# Designing a minibinder for malonic semialdehyde reductase

How does a small protein grip a surface made largely of loops and rich in arginine and proline? Arginine has a charged tip on a greasy stem, proline offers a nonpolar ring, and loops expose backbone groups that can form hydrogen bonds. This site on malonic semialdehyde reductase from Eubacteriales presents all of them together.

Target sequence: MDVLECIRRRRSIRRFKPEKVGRSEIEQLIDCARWAPSWNNCKAVRYTAVENEAELKRIAETLVAPENVRIVGNAPLLLVLSIVKKRSGYERNGTTSTAKGSSWEMFDTGVACQNICLAAHAMGLGTCILASFDEDGVSRQVELPEDEEIIALVACGYPDGSPVPPRRKEVCEILRYRM

Starting binder, 75 residues: MTLEEAAEKFVEKFYKKYPELVEFFEDEEQVYDRAVQMVNIYGGTSEEDLLEGLEFFKEILQYYKDKGSTPSFFN

In silico complex, binder last:
């Protein structure tokens, strides 16, 4: 698939077929994610794949916001994206390197996350990024290491239908030239 | 009807059925973005599907109203 076509046609997929995502496909998604650039190549983003139906059901029913219950409950795979704290955007002594402070952690995770979404689309999978969930609850449920902070969830599976595309601002509305 | 037509009809029905919740949104464009989210979750275009999605949307808005926040999404 042409990369520009992939970027333009990727959608948030909120309905999935029951077919499992294979371990080779999961590993290929993470292989694409790890090629994202990161702050000083700190390699701090971490990935937990939740495949177990009972665990997915528990997360869906008790740990996500109402609009995410059906999405997670019908997804065969949930990726938990977390980051090792105090690496991205930090000096060795633990102080922040820039005025952005710890925000580089969100940035690094976002770059890796979009690589997953594009790779999934190119492989015939769909993804949906979720930000409304019980962060401490999910962290405990999936036993995240103490030195990691949960950033986002990504529901993943084979699409069940074609979504309505979102509206986007035109290029001229968001691009400025310095002449 | 298409899912896009369903999203448009969802907006229309929301304004008619839940006028008290309209104030959560700055304009119809914001409501349309939510309608897209909702129909993409439900996938159906029947009258029953639209009404079910609309009731669910009301429940979502009430949940966030009780928390003093607004729902988030990535389209």
């Amino acid at each position: 698939m042409d990369v520009l076509e992939c970027i333009r046609r990727r959608r948030s997929i909120r309905r999935f077929k029951p077919e499992k995502v294979g371990r080779s496909e999961i590993e290929q998604l993470i292989d694409c994610a790890r090629w994202a650039p990161s702050w000083n190549n700190c390699k701090a983003v971490r990935y937990t794949a939740v495949e177990n139906e009972a665990e997915l059901k528990r997360i869906a029913e008790t740990l996500v916001a109402p609009e995410n219950v059906r999405i997670v409950g019908n997804a065969p795979l949930l990726l938990v994206l977390s980051i090792v704290k105090k690496r991205s955007g930090y000096e060795r002594n633990g102080t922040t390197s820039t005025a952005k402070g710890s925000s580089w952690e969100m940035f690094d995770t976002g770059v890796a996350c979009q690589n997953i979404c594009l790779a999934a689309h190119a492989m015939g999978l769909g993804t949906c990024i979720l930000a409304s969930f019980d962060e401490d609850g999910v962290s405990r449920q999936v036993e995240l290491p103490e030195d990691e902070e949960i950033i986002a969830l990504v529901a993943c599976g084979y699409p069940d239908g074609s979504p309505v595309p979102p509206r986007r601002k035109e290029v001229c509305e968001i691009l400025r030239y310095r002449m | 009807m298409t899912l896009e037509e369903a999203a448009e009809k969802f907006v229309e029905k929301f304004y008619k059925k839940y006028p008290e919740l309209v104030e959560f949104f700055e304009d119809e464009e914001q409501v349309y973005d939510r309608a897209v989210q909702m129909v993409n979750i439900y996938g159906g275009t029947s009258e029953e599907d639209l009404l079910e999605g609309l009731e669910f949307f009301k429940e979502i808005l009430q949940y966030y109203k009780d928390k003093g926040s607004t729902p988030s999404f990535f389209n």

All structures and binding outcomes here come from computation, not measurement. Each design modifies the baseline, the best binder so far, and is compared with it. Changes always refer to binder residues.

## 1. Q37L/N40Y/I60E

Q37 rests against target R14, and I60 against target E67. N40 touches target P163 and hydrogen-bonds to the V164 backbone. What happens when both amides become more hydrophobic and the isoleucine becomes acidic?

Result: The predicted effect is negative, and no reliable binding arrangement emerges. Losing the N40 hydrogen bond or placing an acid beside target E67 could each be responsible.

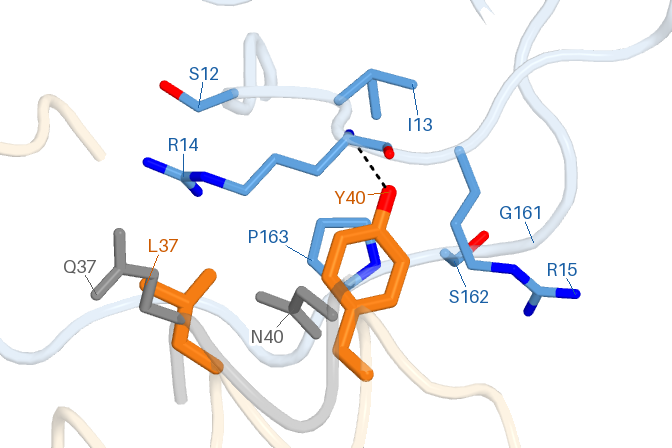
N40Y and Q37L near target R14, R15 and P163, with old side chains gray, new ones orange and target residues blue. These views use one predicted model apiece and draw its polar contacts as dashes; the text follows the consensus of the predictions, so the two can differ.

## 2. V36I/F73W

V36, in helix 3, lies against target V164, while F73, in the binder's tail, grazes target R14. How do larger hydrophobic side chains fare?

Result: The predicted effect is strongly negative, and the binder cannot be placed with confidence. Crowding is plausible, but there are no dependable contacts to confirm it.

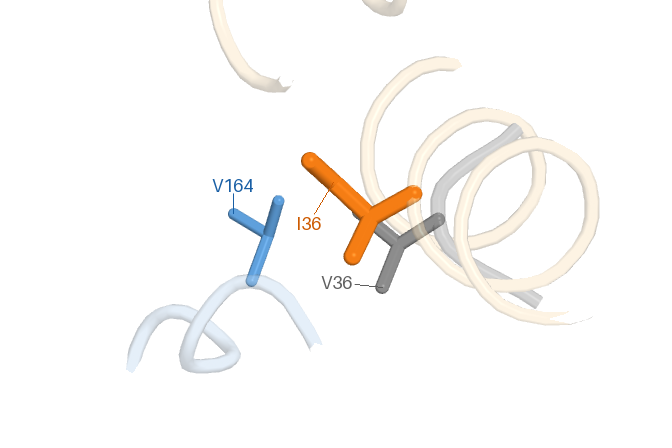
V36I beside target V164.

## 3. Y32E/N40T/F56V

Y32 leans on target R167, N40 bonds to the target's V164 backbone, and F56 covers target P66 and E67. What follows from replacing both rings and shortening the reach of position 40?

Result: A large negative effect is predicted, with no settled pose. Lost aromatic packing may contribute, and threonine may not reach the target backbone.

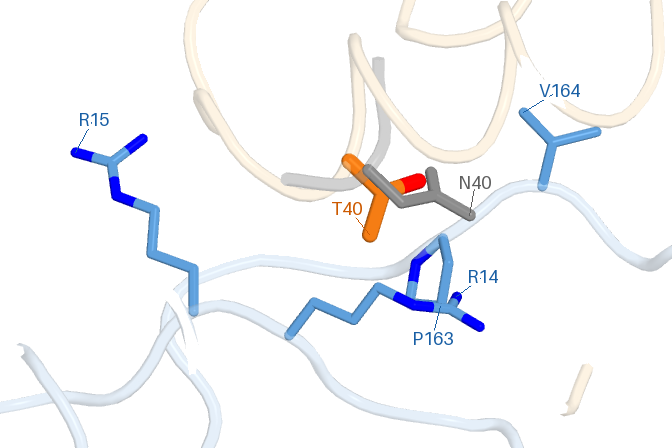
N40T among target R14, R15, P163 and V164.

## 4. I41L/I60L

I41 sits among target R14, R70 and I71, and I60, in helix 4, meets target E67. Does it matter where these side chains branch?

Result: The predicted effect is positive, making this the baseline. L41 contacts target R14 and I71, and L60 reaches target P66 as well as E67. Leucine branches farther from the backbone and may fit better, though neither change can be credited alone.

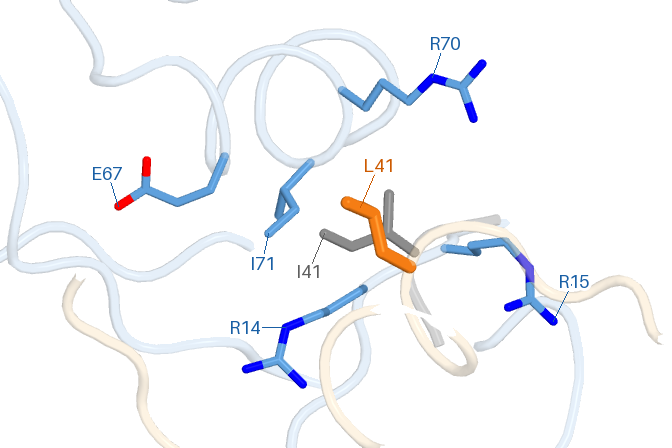
I41L with target R14, R70 and I71.

## 5. V36G/Y64W

V36 contacts target V164, and Y64 both touches and hydrogen-bonds to target E67. What if one side chain disappears and the other grows?

Result: Here the predicted effect is negative. W64 keeps a bond to target E67 and spreads onto A65 and S132, but G36 hardly reaches target V164. Glycine's lost packing and poor helix stability may outweigh anything tryptophan adds.

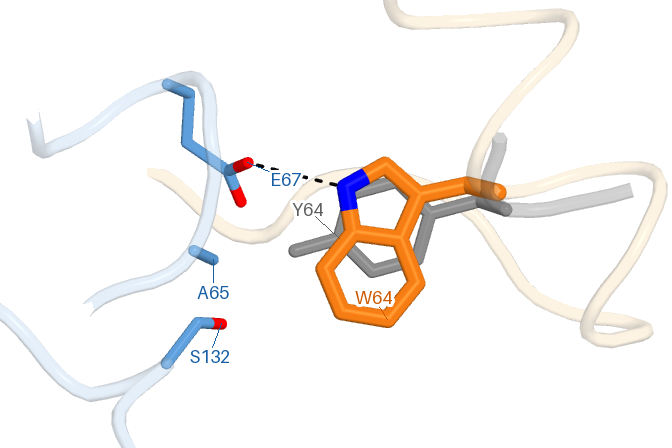
Y64W near target A65, E67 and S132.

## 6. V36N/N40M/N75Y

V36 and N40 both touch target V164, and N40 also bonds to its backbone and, through its own backbone, to target R15. N75 bonds to target R14 and R168 and rests on P166. What does redistributing the amides do?

Result: The predicted effect is sharply negative. N36 takes over the bond to target V164, while M40 lies along target G161 to P163 without asparagine's bonds. Y75 keeps target P166 and gains a backbone bond to R10, but loses those to R14 and R168. The new bonds apparently fail to compensate.

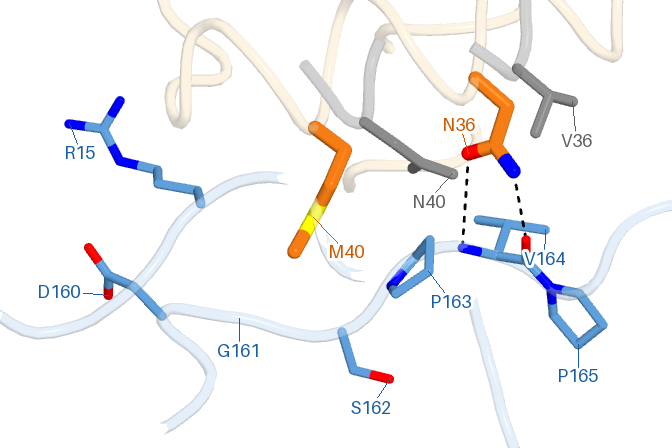
N40M and V36N alongside target G161 to V164.

## 7. L3W/L60K/S72H

L3 brushes target S162 and V164, L60 covers target P66 and E67, and S72 hydrogen-bonds to target S132. What comes of adding rings and a positive charge?

Result: The binder finds no convincing pose, and the predicted effect is strongly negative. Lysine could in principle pair with target E67, but this spot may favor nonpolar packing; the rings may also interfere.

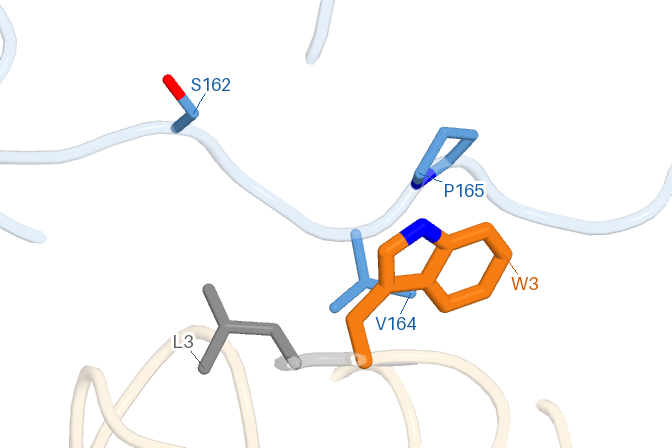
L3W near target S162, V164 and P165.

## 8. E4D/Y42Q/Y63M

E4, Y42 and Y63 lie against target V164, R70 and P66, respectively. How does the interface respond to smaller side chains?

Result: A negative effect is predicted. Q42 hydrogen-bonds to target R70 and M63 still meets target P66, but D4 only skims target V164 and P165. The added bond may be worth less than the packing surrendered.

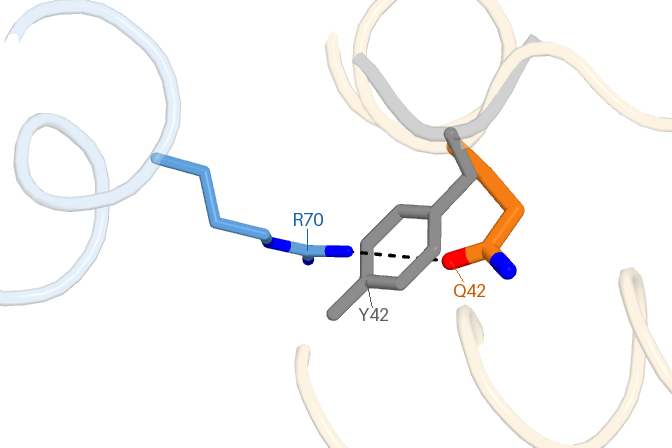
Y42Q beside target R70.

## 9. L3F/Y42E/Y64R

L3 lies at the fringe of target V164, Y42 rests on target R70, and Y64 bonds to target E67. What if the leucine becomes aromatic and each tyrosine takes a charge opposite to its partner's?

Result: The predicted effect is strongly negative, although both salt bridges form. F3 meets target V164, but binder E4, L41 and F56 lose their packing against target V164, I71 and E67, respectively. Charges pay a price to shed water, so these pairs may be poor substitutes for rings.

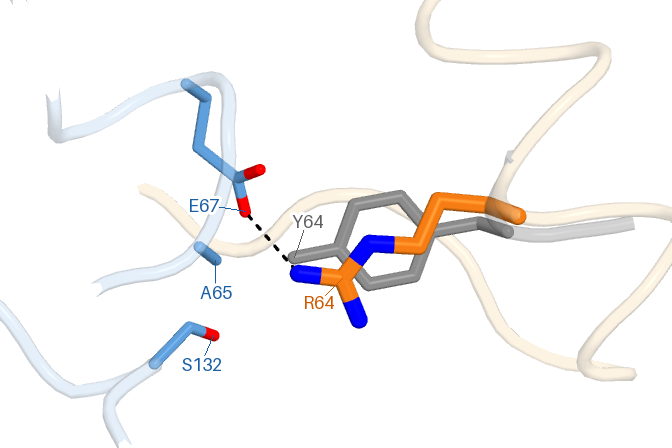
Y64R with target A65, E67 and S132.

## 10. E4D/G43S/L60Y

E4 touches target V164, G43 sits in a loop just within reach of target R15, and L60 lies over target P66 and E67. What happens when the first shrinks and the others grow?

Result: The predicted effect is large and negative, leaving the binder's placement uncertain. Tyrosine may fit poorly in leucine's space, or the loop may need glycine's flexibility.

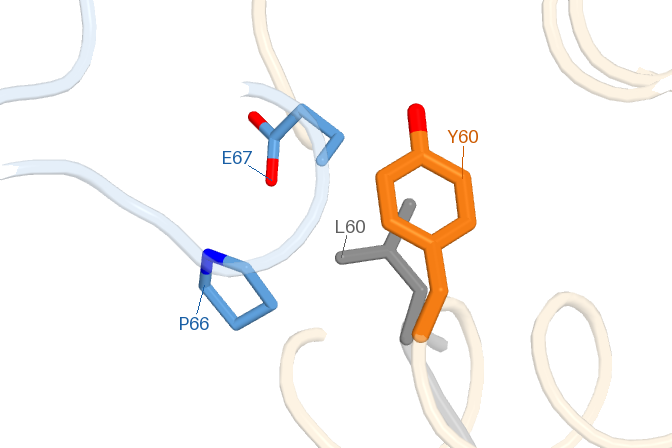
L60Y next to target P66 and E67.

## 11. Q37D/Y42F/F74I

Q37 contacts target R14, and Y42 target R70. F74 rests on target I129 while its backbone bonds to S12 and R14. How does adding an acid, removing a hydroxyl and trimming a hydrophobic side chain turn out?

Result: The predicted effect is positive, and all three changes join the baseline. F42 and I74 preserve their predecessors' contacts, while D37 only grazes target R14. Binder E29 gains a salt bridge, a backbone bond and packing with target R167 as binder Y32 loses that contact. This rearrangement may help, but contacts at the changed positions do not explain the gain.

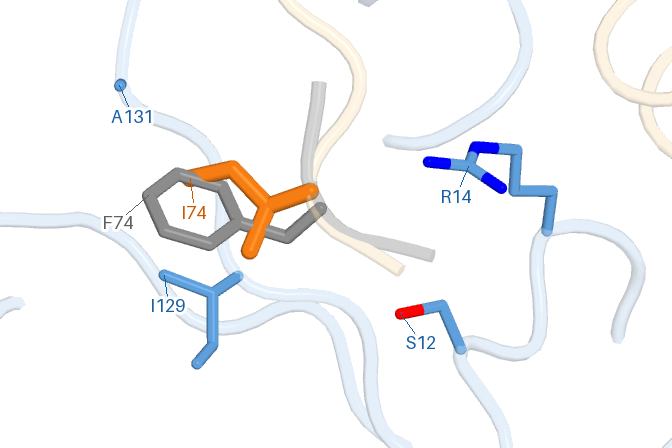
F74I among target S12, R14, I129 and A131.

## 12. L41E/S72Y/F73R

L41 now nestles among target R14, R70 and I71. S72 bonds to target E67 and S132, and F73 lies against target R14 and E67. What do charges at 41 and 73 do alongside a ring at 72?

Result: No trustworthy pose appears, and the predicted effect is very negative. Despite their charged neighbors, positions 41 and 73 probably serve through nonpolar packing.

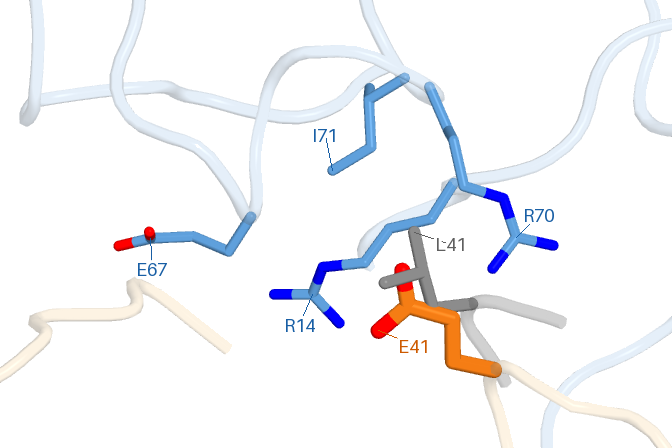
L41E near target R14, E67, R70 and I71.

## 13. N40D/L60I/I74D

N40 bonds to target R15 and V164, L60 covers target P66 and E67, and I74 touches target I129. How does an arginine-rich site receive two aspartates, with isoleucine restored at 60?

Result: A strongly negative effect is predicted, without a dependable pose. Aspartate's side chain cannot donate a hydrogen bond as asparagine's does, and it likely makes a poor partner for target I129.

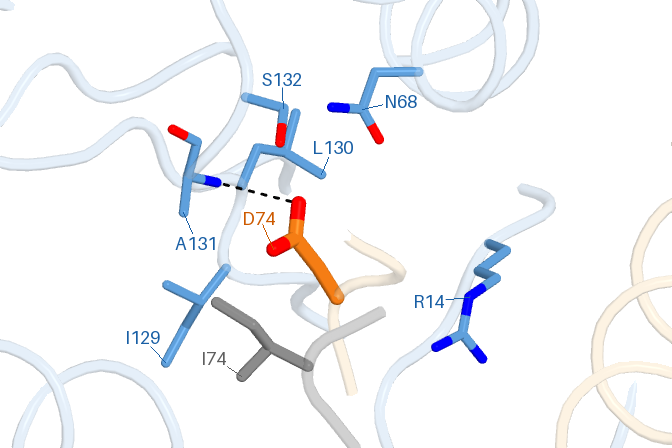
I74D near target R14, I129 and A131.

## 14. N40M/F42Y/F73Y

N40 bonds to the target's V164 backbone, F42 meets target R70, and F73 meets target R14 and E67. What if position 40 becomes nonpolar and both rings gain hydroxyls?

Result: The predicted effect is heavily negative, and the binding geometry is unresolved. Earlier baselines tolerate Y42, so suspicion falls more on M40 or Y73.

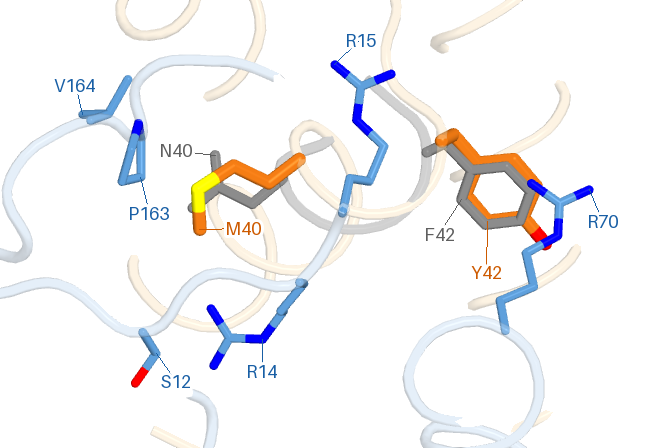
N40M and F42Y with target R15, R70, P163 and V164.

## 15. D37Y/G43Y/P71K

D37, G43 and P71 make only glancing contact with target R14, R15 and E67, respectively. What do larger side chains do at these margins?

Result: The predicted effect is strongly negative, with no clear docking position. Glycine and proline may shape the binder's loops, so replacing them could matter despite their light contact.

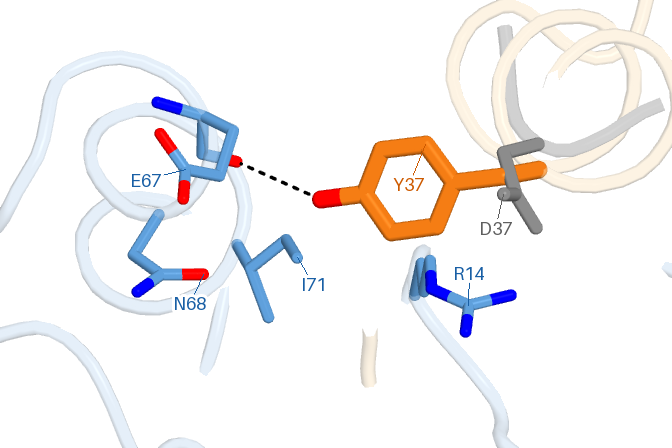
D37Y near target R14, E67, N68 and I71.

## 16. A7V/E59D/S72V

A7 and E59 have no persistent contact with the target. S72 hydrogen-bonds to target S132 and, through its backbone, to target E67. What do two valines and a shorter acid bring?

Result: A positive effect is predicted, and the changes are kept. V7 brushes target V164, D59 still lacks a steady partner, and V72 only skims target E67, A131 and S132. Binder Y32 regains target R167. A subtle repositioning is possible, but the contacts offer no clear explanation.

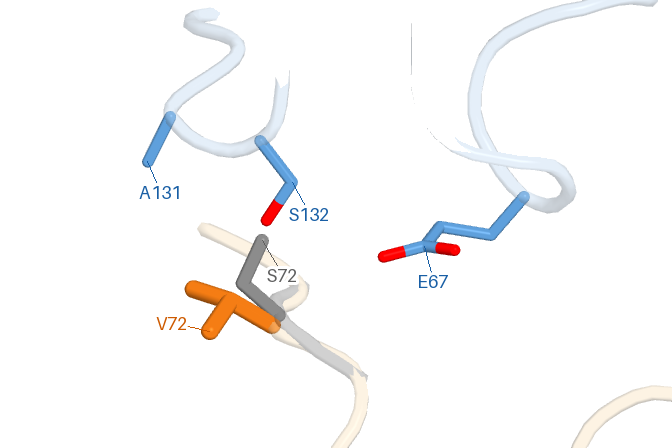
S72V beside target E67, A131 and S132.

## What this target wants from a binder

The best binder is design 16, carrying A7V/Q37D/I41L/Y42F/E59D/I60L/S72V/F74I. Relative to the start, the predicted effect is strongly positive, and the interface is modelled with confidence.

Final sequence: MTLEEAVEKFVEKFYKKYPELVEFFEDEEQVYDRAVDMVNLFGGTSEEDLLEGLEFFKDLLQYYKDKGSTPVFIN

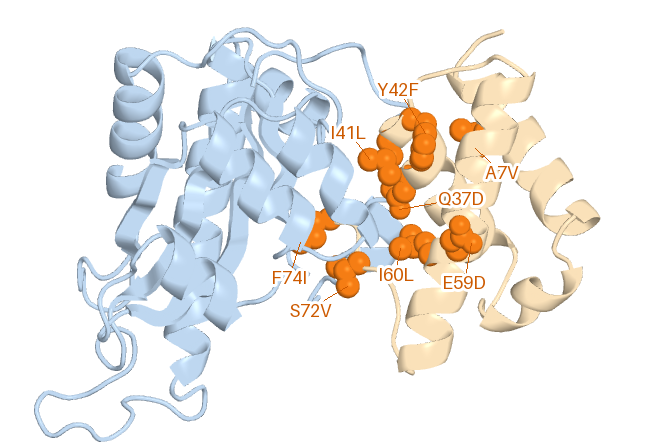
The final complex, with the target pale blue, the binder pale orange and side chains that differ from the start as orange spheres.

Because changes always come in groups, preferences at single positions are inferences. The predictions favor well-fitted nonpolar side chains, even against charged residues: binder L41 among target R14, R70 and I71, binder F42 on target R70, and binder L60 over target P66 and E67. They also favor valine at 36 against target V164, isoleucine at 74 against target I129, and keeping the binder's aromatic Y32, F56, Y63, Y64 and F73.

The favored polar contacts are specific. Binder N40 bonds to the target's V164 backbone, Y64 bonds to target E67, and the tail at I74 and N75 bonds to target R10, S12, R14 and R168, largely through its own backbone. Binder E29 and D33 engage target R167.

The predictions argue against replacing N40, resizing V36, enlarging G43, putting rings at 72, or trading packing residues for charges merely because an opposite charge lies nearby.